# Mutating a nanobody against a DUF4198 protein

The target was a DUF4198 domain-containing protein from Rhodobacterales.

Target sequence: MRALAPLTLVLSLTSQAQAHEFWISPQTYQVAPGGEIIAELRVGEKLKGAGFPYIPTRTARFEILQGDTRLDPQARIGDRPALQRVVETPGLAIVVHETADTFLKYPSWEKFEAFTSQKDFAWAQDMHRDRGLPEHGFSEVYRRYGKALVAVGDGAGADRPIGLDTEIVALANPYTDDLSGGLPVRVLHFGAPRSDVQVTLFARGADGTVSTSLHRTDGAGVAVLPMMAGTEYLVDSVILEPLEPAAEGDPVWYTLWASLTFRTPNE

Starting nanobody, numbered sequentially along the chain: DVQLQESGGGLVQAGGSLRLSCAASGSLDDFYSVGWWRQAPGKEREFVARILSNGSKSLADSVKGRFTISIDSAENTLALQMNRLKPEDTAVYYCFARDAYAYWGQGTQVTVSS

This is the structural model for those sequences.
């Protein structure tokens, strides 16, 4: 008699392999000094996604930055939410989470076609065929680079490049600066600007409605994003590279996913 | 605190070859990714080639078929073999390595004369 539920453990792994966007999801984006920054790691689409526990073997970098100070998240394996950390010092906090390399096998061409079309990589469909690669059962390796901006007290400070392989840098502080002209962001690859690339903006307003808009960076890697008050934003940008596999069955594509989350203050 | 040091740059005529090396103070096998970037005068830094920890390689379209990237684990060096060099390949070449942090060398100049 023991219809124990040993199956519940298995399902969490498969859902991680399916998702498109990854983001750090703070419970609140403005906290008092001495309060807690509490955030989930979410995977999903259009700001809707599952929260995942902290898993050290799948985590390459996890920290809170304030100016030159680095705080250890003090996360323990299996923590959910993944981040719950007291922060004493006022100012803008940058929450950083980078995954390890993760492998994905494409079960069908339609999955690859949908992804590459959505993220402005239609060229990859022709290249895949020109490389003589199979249209199903091929692999991709991906890596995700999440940043979230949280205001502690006055929230003063600035986002900055922090040495991620790809990242999105807010060029104004969404908590303290005038955003009537929009929020400029710069998209980087190893610190170099990425010009003429797609940036996806997801916005969740006070009524919970999520909208999506597409933007492109200019020659300096900058896109100016429209902002409304009291709105949660996820900024997303992806790099897709072909790989020469070292052995049969190794990945033939590499994707690097940058995300930036913040919430503009209410009016 | 990883240090990277490039060598092997210099002046070469178009059509010639150079081999760049990058020595690391830490084991190159411990990084997720190692590779080469370059920067021509007045231009942004651009990707040249990388090796992932599983041995898979990626090269920029502009150098594919001409450049080869490799790791010599016994010597703990990253190499870039550059063949059929063009004047457009003139740049400072930077070695990089990535774990939780990104590490960059100081760069080595490659000049390809026409």
């Amino acid at each position: 008699m023991r219809a124990l539920a040993p199956l519940t453990l298995v399902l969490s792994l498969t859902s991680q392999a399916q998702a498109h966007e990854f983001w750090i999801s703070p419970q609140t984006y403005q906290v008092a000094p001495g309060g807690e920054i509490i955030a989930e790691l979410r995977v999903g689409e259009k700001l809707k996604g599952a929260g995942f526990p902290y898993i050290p073997t799948r985590t390459a970098r996890f920290e809170i930055l304030q100016g030159d100070t680095r705080l250890d998240p003090q996360a323990r394996i299996g923590d959910r939410p993944a981040l719950q950390r007291v922060v004493e010092t006022p100012g803008l906090a940058i929450v950083v989470h980078e995954t390890a390399d993760t492998f994905l096998k494409y079960p069908s061409w339609e999955k690859f076609e949908a992804f590459t079309s959505q993220k402005d990589f239609a060229w990859a469909q022709d290249m895949h065929r020109d490389r003589g690669l199979p249209e199903h059962g091929f692999s991709e390796v991906y890596r995700r680079y999440g940043k979230a901006l949280v205001a502690v007290g006055d929230g003063a400070g600035a986002d900055r490049p922090i040495g991620l392989d790809t990242e999105i840098v807010a060029l104004a502080n969404p908590y303290t600066d005038d955003l009537s002209g929009g929020l400029p962001v710069r998209v980087l690859h190893f610190g170099a600007p990425r010009s003429d690339v797609q940036v996806t903006l997801f916005a969740r307003g006070a009524d919970g409605t999520v909208s999506t808009s597409l933007h492109r960076t200019d020659g300096a890697g900058v896109a100016v994003l429209p902002m409304m008050a009291g709105t949660e934003y996820l900024v997303d940008s992806v790099i897709l590279e072909p790989l020469e596999p070292a052995a049969e069955g190794d990945p033939v594509w590499y994707t690097l996913w940058a995300s930036l989350t913040f919430r503009t203050p209410n009016e | 605190d990883v240090q990277l040091q490039e060598s092997g740059g210099g002046l070469v005529q178009a059509g010639g070859s150079l081999r760049l090396s990058c020595a690391a103070s830490g084991s190159l096998d411990d990084f997720y990714s190692v590779g080469w970037w370059r920067q021509a005068p007045g231009k942004e830094r651009e990707f040249v080639a990388r090796i992932l920890s599983n041995g898979s390689k990626s090269l920029a379209d502009s150098v594919k078929g001409r450049f080869t990237i490799s790791i010599d684990s016994a010597e703990n060096t990253l190499a870039l073999q550059m063949n059929r060099l063009k004047p457009e390949d003139t740049a400072v070449y930077y070695c990089f390595a990535r774990d939780a942090y990104a590490y960059w060398g100081q760069g080595t100049q490659v000049t390809v004369s026409s």

All structures and binding effects here are computational predictions, and none was measured in a lab.

1. With A102→I, the binder was predicted to rank far above the starting design. A102, in CDR3, had only grazed the target's G163, whereas isoleucine reached F190, a target loop residue already in contact with the binder's W37, F96 and W104. The larger hydrophobic side chain probably filled out the packing around that ring. Elsewhere, the binder's S58 settled against the target's E241 and its Y101 left the target's R61. This mutant became the running best.

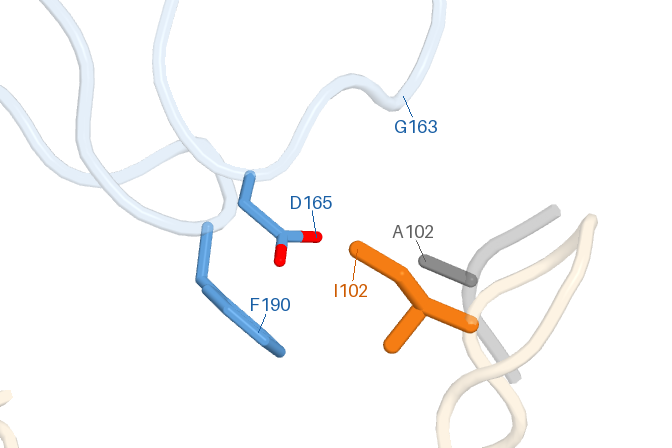
A102→I beside target G163, D165 and F190, with the old side chain gray, the new one orange and target residues blue. These views use one predicted model apiece and draw its polar contacts as dashes; the description keeps to bonds found in a majority of the models.

2. A100→K came out favorable for predicted binding. This CDR3 alanine had made no consistent contact, and the lysine landed near the target's R70. Neighboring positive charges would normally repel, so the contacts did not explain the gain. The mutation joined I102 in the running best.

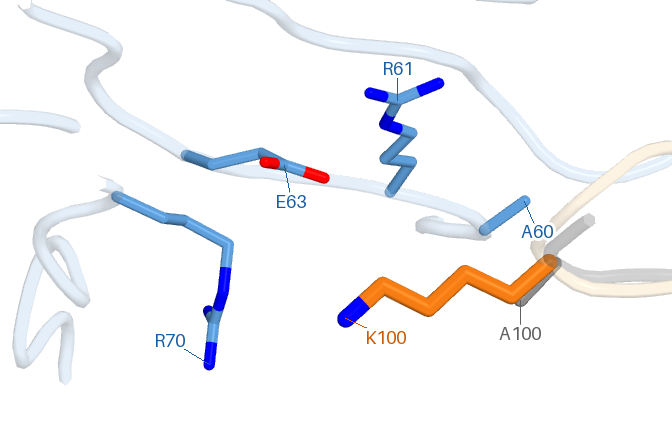
A100→K with target A60, R61, E63 and R70.

3. As for R98→Y, predicted binding suffered badly. The CDR3 arginine had formed salt bridges with the target's E98 and D165 and packed against D165, despite lying close to the target's R143. The tyrosine mutant could not be placed on the target with confidence, so its contacts were unknown. A bulky, neutral ring was presumably a poor substitute for a positive charge between acidic residues. R98 stayed.

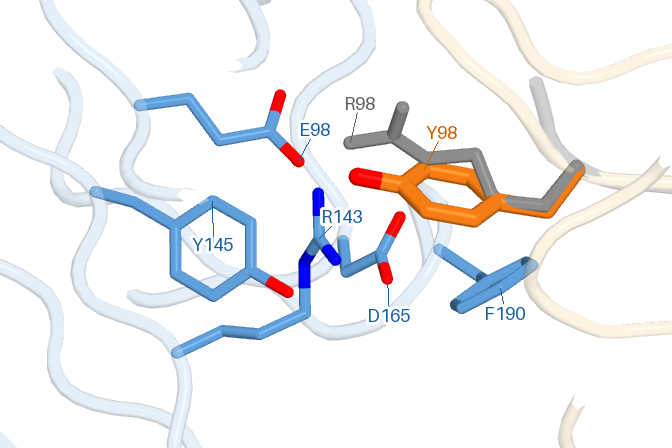
R98→Y, laid onto the earlier design's pose, with target E98, R143 and D165.

4. Swapping in Y32→D and R98→K together gave a stronger predicted binder. In CDR1, Y32 had packed against the target's A60 and R143. Aspartate gave up A60 but stayed against R143 and added a salt bridge to it. K98 preserved the arginine's bridges to the target's E98 and D165. Nearby, the binder's K100 and Y101 came to rest on the target's R61, and Y101 gained a hydrogen bond to its E63. The new charge pair was a plausible source of the gain, but neither mutation was tested alone. Both were carried forward.

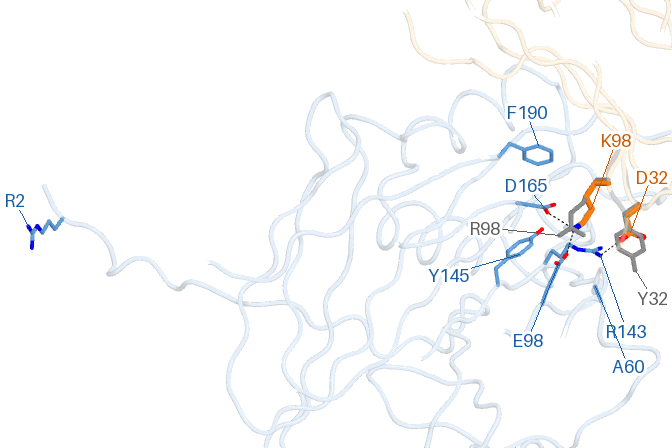
Y32→D and R98→K with target A60, E98, R143 and D165.

5. With S58→A, the binder ranked alongside the running best in predicted binding. The CDR2 serine had hydrogen-bonded to the target's E241 and the backbone of P242, while alanine simply rested against E241. Other contacts shifted too: the binder's R45 and S56 found backbone partners at the target's F190 and A246, and its R50 lost a hydrogen bond to the target's H189. The serine's bonds seemed dispensable, or were offset by these shifts. The running best kept S58.

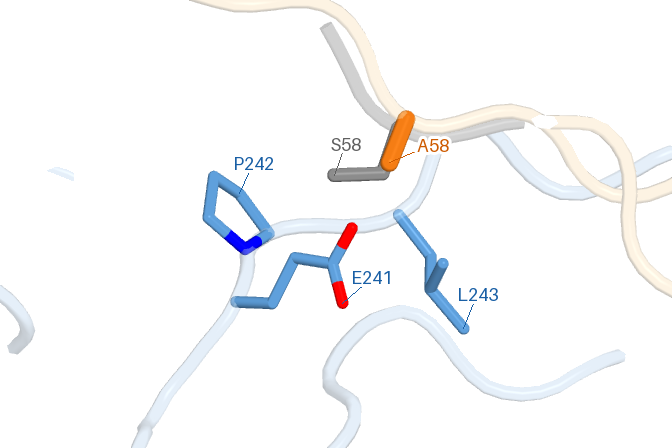
S58→A with target E241, P242 and L243.

6. Reverting with K100→A had no clear effect on predicted binding. In the running best, this CDR3 lysine now packed on the target's R61 and formed a salt bridge with E63, whereas alanine only brushed the target's A60, R61 and E98. Lysine had helped in mutant 2, so its value may have depended on the surrounding residues, which had since changed at binder positions 32 and 98. K100 was retained.

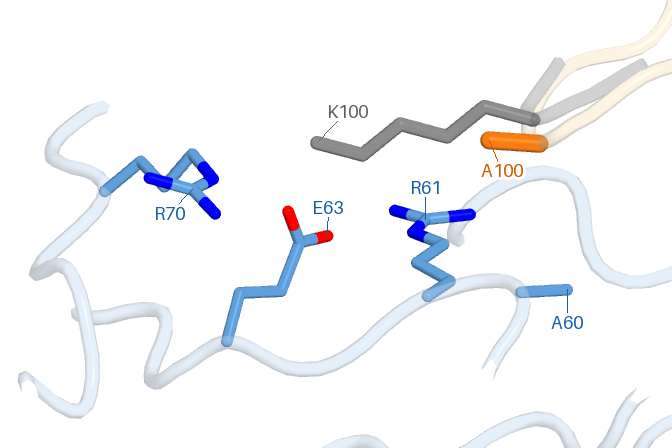
K100→A with target A60, R61, E63 and R70.

7. When L59→K was paired with K98→Q, predicted binding fell sharply. In CDR2, position 59 went from hardly touching the target's E244 to forming a salt bridge with it. In CDR3, glutamine still packed against the target's D165 and hydrogen-bonded to it, but the salt bridges to D165 and E98 were gone. So were the links from binder K100 to target E63 and from binder R50 to target H189. Given mutant 3, the missing charge at 98 was the likelier cause, though this pair alone could not establish that. Neither mutation was kept.

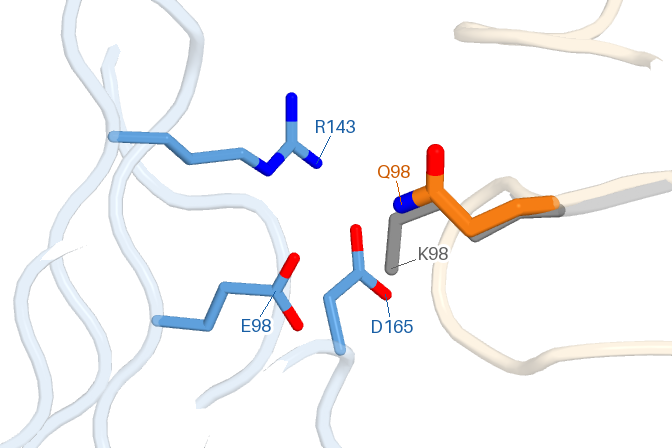
K98→Q with target E98, R143 and D165.

8. Putting in F96→M and K100→L left a much weaker predicted binder. Both sat in CDR3. Methionine still touched the target's F190, as phenylalanine had, and leucine kept the packing on the target's R61 but could not pair with E63. The binder also lost contacts from D32, W37 and R50 to the target's R143, A192 and H189, respectively. Since alanine had been tolerated at 100, the loss of ring-against-ring packing at 96 was a reasonable suspect, although leucine could have carried its own cost. The pair was discarded.

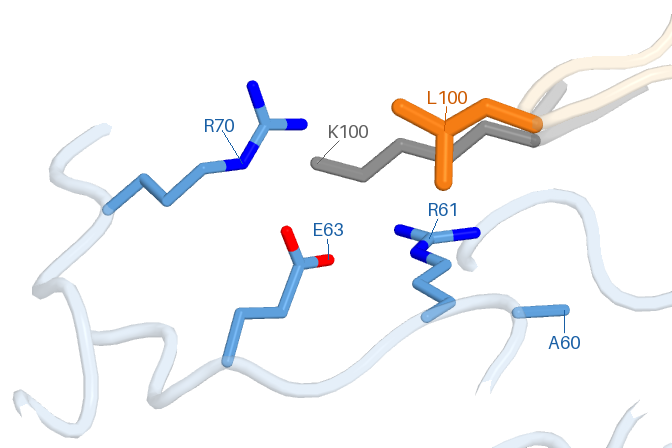
K100→L with target A60, R61, E63 and R70.

9. With I102→Y, the binder's predicted binding ranked far below that of the running best. The CDR3 tyrosine still packed on the target's F190, and it added packing and a hydrogen bond with D165, while the binder's W37 lost touch with the target's A192. The added contacts did not account for the drop. Possibly the ring was too large for the space, or intruded on the aspartate that binder K98 paired with. I102 remained.

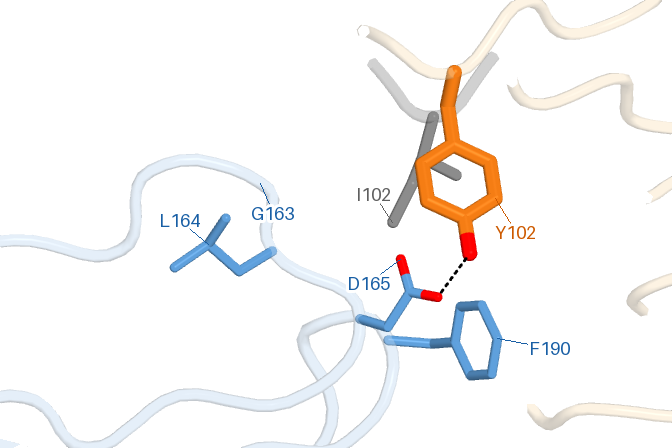
I102→Y with target G163, L164, D165 and F190.

10. L59→K on its own was neutral in the predictions. As before, the CDR2 lysine formed a salt bridge with the target's E244, which leucine had scarcely reached, and the binder's R50 lost its bond to the target's H189. A charge pair on a loop may gain little over leaving both partners in water. The result also pointed to K98→Q as the main cost in mutant 7. The running best was unchanged.

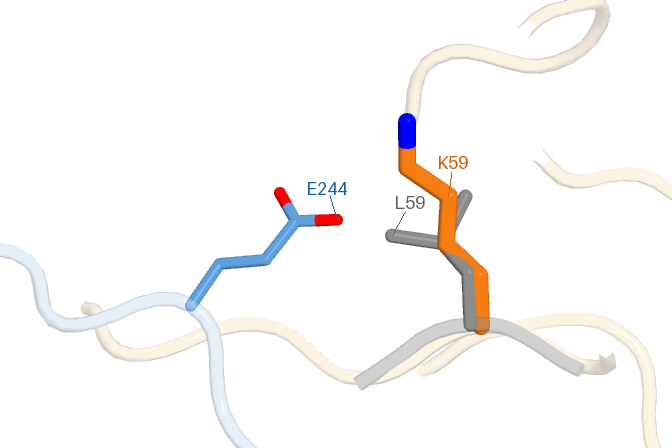
L59→K with target E244.

11. In the case of S58→G, predicted binding was essentially unaffected. Glycine gave up the hydrogen bonds to the target's E241 and P242 and only skimmed P242 and L243, while the binder's W37 slipped off the target's A192. Together with the alanine result, this suggested that the hydroxyl at this CDR2 position contributed little. The mutation was not adopted.

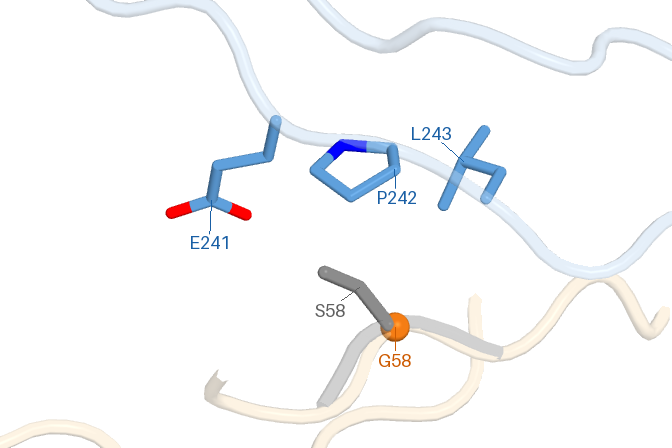
S58→G with target E241, P242 and L243.

12. Restoring two starting residues with K98→R and I102→A produced a far weaker predicted binder. Arginine made the same salt bridges to the target's E98 and D165 as lysine, but alanine lost the packing on F190 and found no stable partner. The binder's W37 and Y101 also lost their contacts with the target's A192 and E63. The mutations were not separated here, but mutant 1 made the missing isoleucine the more likely explanation. Both reversions were dropped.

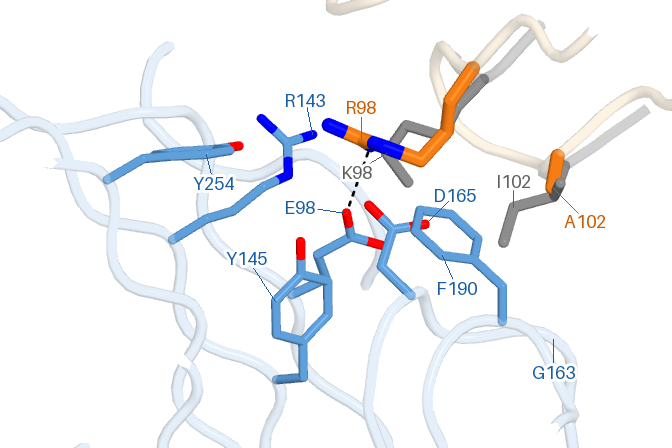
K98→R and I102→A with target E98, R143, G163, D165 and F190.

13. With L52→H and Y101→W, the binder was expected to rank below the running best. In CDR2, histidine packed on the target's L243 and Y254 just as leucine had. In CDR3, tryptophan stayed against the target's R61 but lost the tyrosine's hydrogen bond to E63, and the neighboring K100 lost its bridge to the same glutamate. The binder's D32 and R50 also stopped packing on the target's R143 and Y254. Either the disruption around E63 or a more polar residue at 52 could have been responsible. Neither mutation went forward.

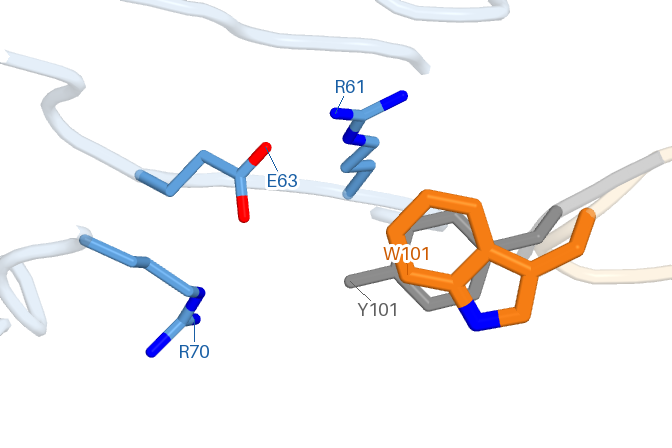
Y101→W with target R61, E63 and R70.

14. D32→K combined with L52→Y made no clear difference to predicted binding. Reversing the CDR1 charge put a lysine beside the target's positive R143, but it still packed there and found a salt bridge with the target's D101. The CDR2 tyrosine kept the contacts with the target's L243 and Y254 and added packing and a hydrogen bond with E241. Both positions may have been permissive, or a gain at one may have hidden a loss at the other. The running best kept D32 and L52.

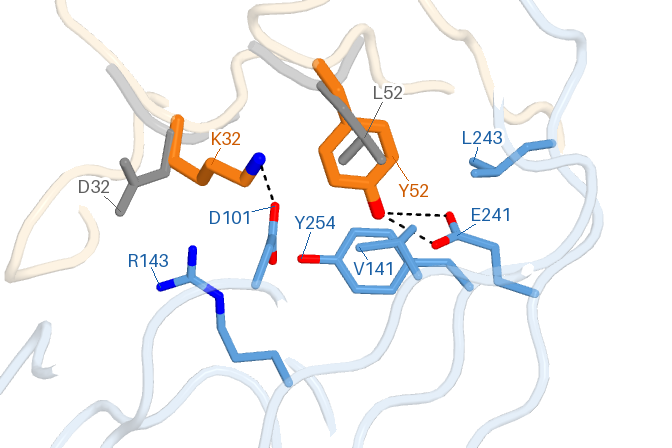
D32→K and L52→Y with target D101, R143, E241, L243 and Y254.

15. For I102→S, computed binding dropped steeply. Where the CDR3 isoleucine had packed on the target's F190, serine only grazed F190, G163 and D165. The binder's W37 and R50 also lost contacts with the target's A192 and H189. With alanine and serine apparently too small and tyrosine too large or polar, the site seemed to call for a medium-sized hydrophobic side chain. I102 was left in place.

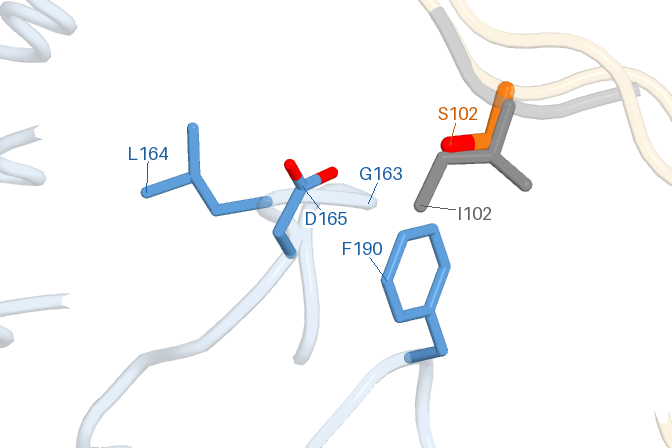
I102→S with target G163, L164, D165 and F190.

16. Swapping in K57→T left the binder predicted to bind much like the running best. This CDR2 residue met the target's E244 through a hydrogen bond between the two backbones, and threonine preserved it. That probably explained why the side chain mattered so little. K57 stayed.

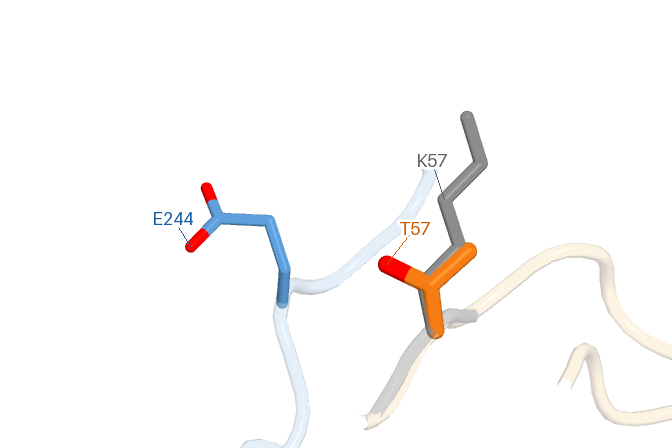
K57→T with target E244.

17. With L52→M, the binder's predicted binding ranked level with the running best. The CDR2 methionine kept the packing on the target's Y254 but not on L243, and the binder's D32 no longer packed on the target's R143. Another hydrophobic side chain of similar size was apparently enough here. The mutation was not carried forward.

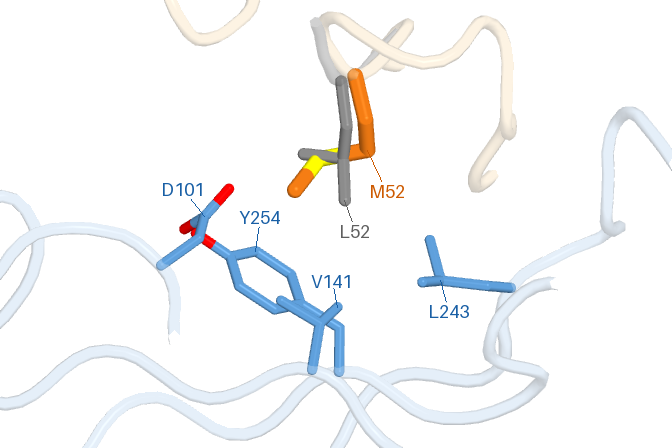
L52→M with target L243 and Y254.

The best design overall was mutant 4, which carried Y32→D, R98→K, A100→K and A102→I. It was predicted to bind far better than the start, with a confidently modelled interface.

Final sequence: DVQLQESGGGLVQAGGSLRLSCAASGSLDDFDSVGWWRQAPGKEREFVARILSNGSKSLADSVKGRFTISIDSAENTLALQMNRLKPEDTAVYYCFAKDKYIYWGQGTQVTVSS

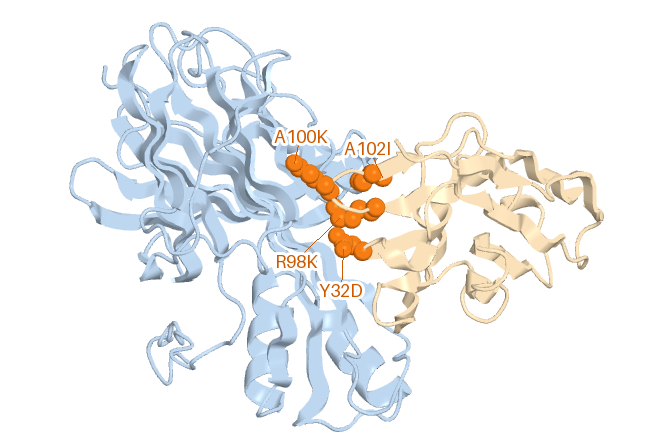
The final complex, with the target pale blue, the binder pale orange and side chains that differ from the start as orange spheres.

For this target, the predictions favored two features above all, both in CDR3. One was isoleucine at binder position 102, packed on the target's F190 along with the binder's W37, F96 and W104. The other was a positive side chain at binder position 98, lysine or arginine, bridging the target's E98 and D165. The substitutions to avoid were alanine, serine or tyrosine at 102 and neutral residues at 98. Keeping the binder's F96 and Y101 also looked prudent, although each was changed only alongside another mutation.

The predictions were looser elsewhere. Aspartate at binder position 32 suited the target's R143 without proving essential, and lysine at 100 helped early but was later dispensable. In CDR2, position 52 accepted leucine or methionine against the target's Y254, while the changes tried at 57, 58 and 59 made little difference. Extra hydrogen bonds or salt bridges were no guarantee of better predicted binding, which depended most on a good hydrophobic fit at the target's F190 and a positive charge between its E98 and D165.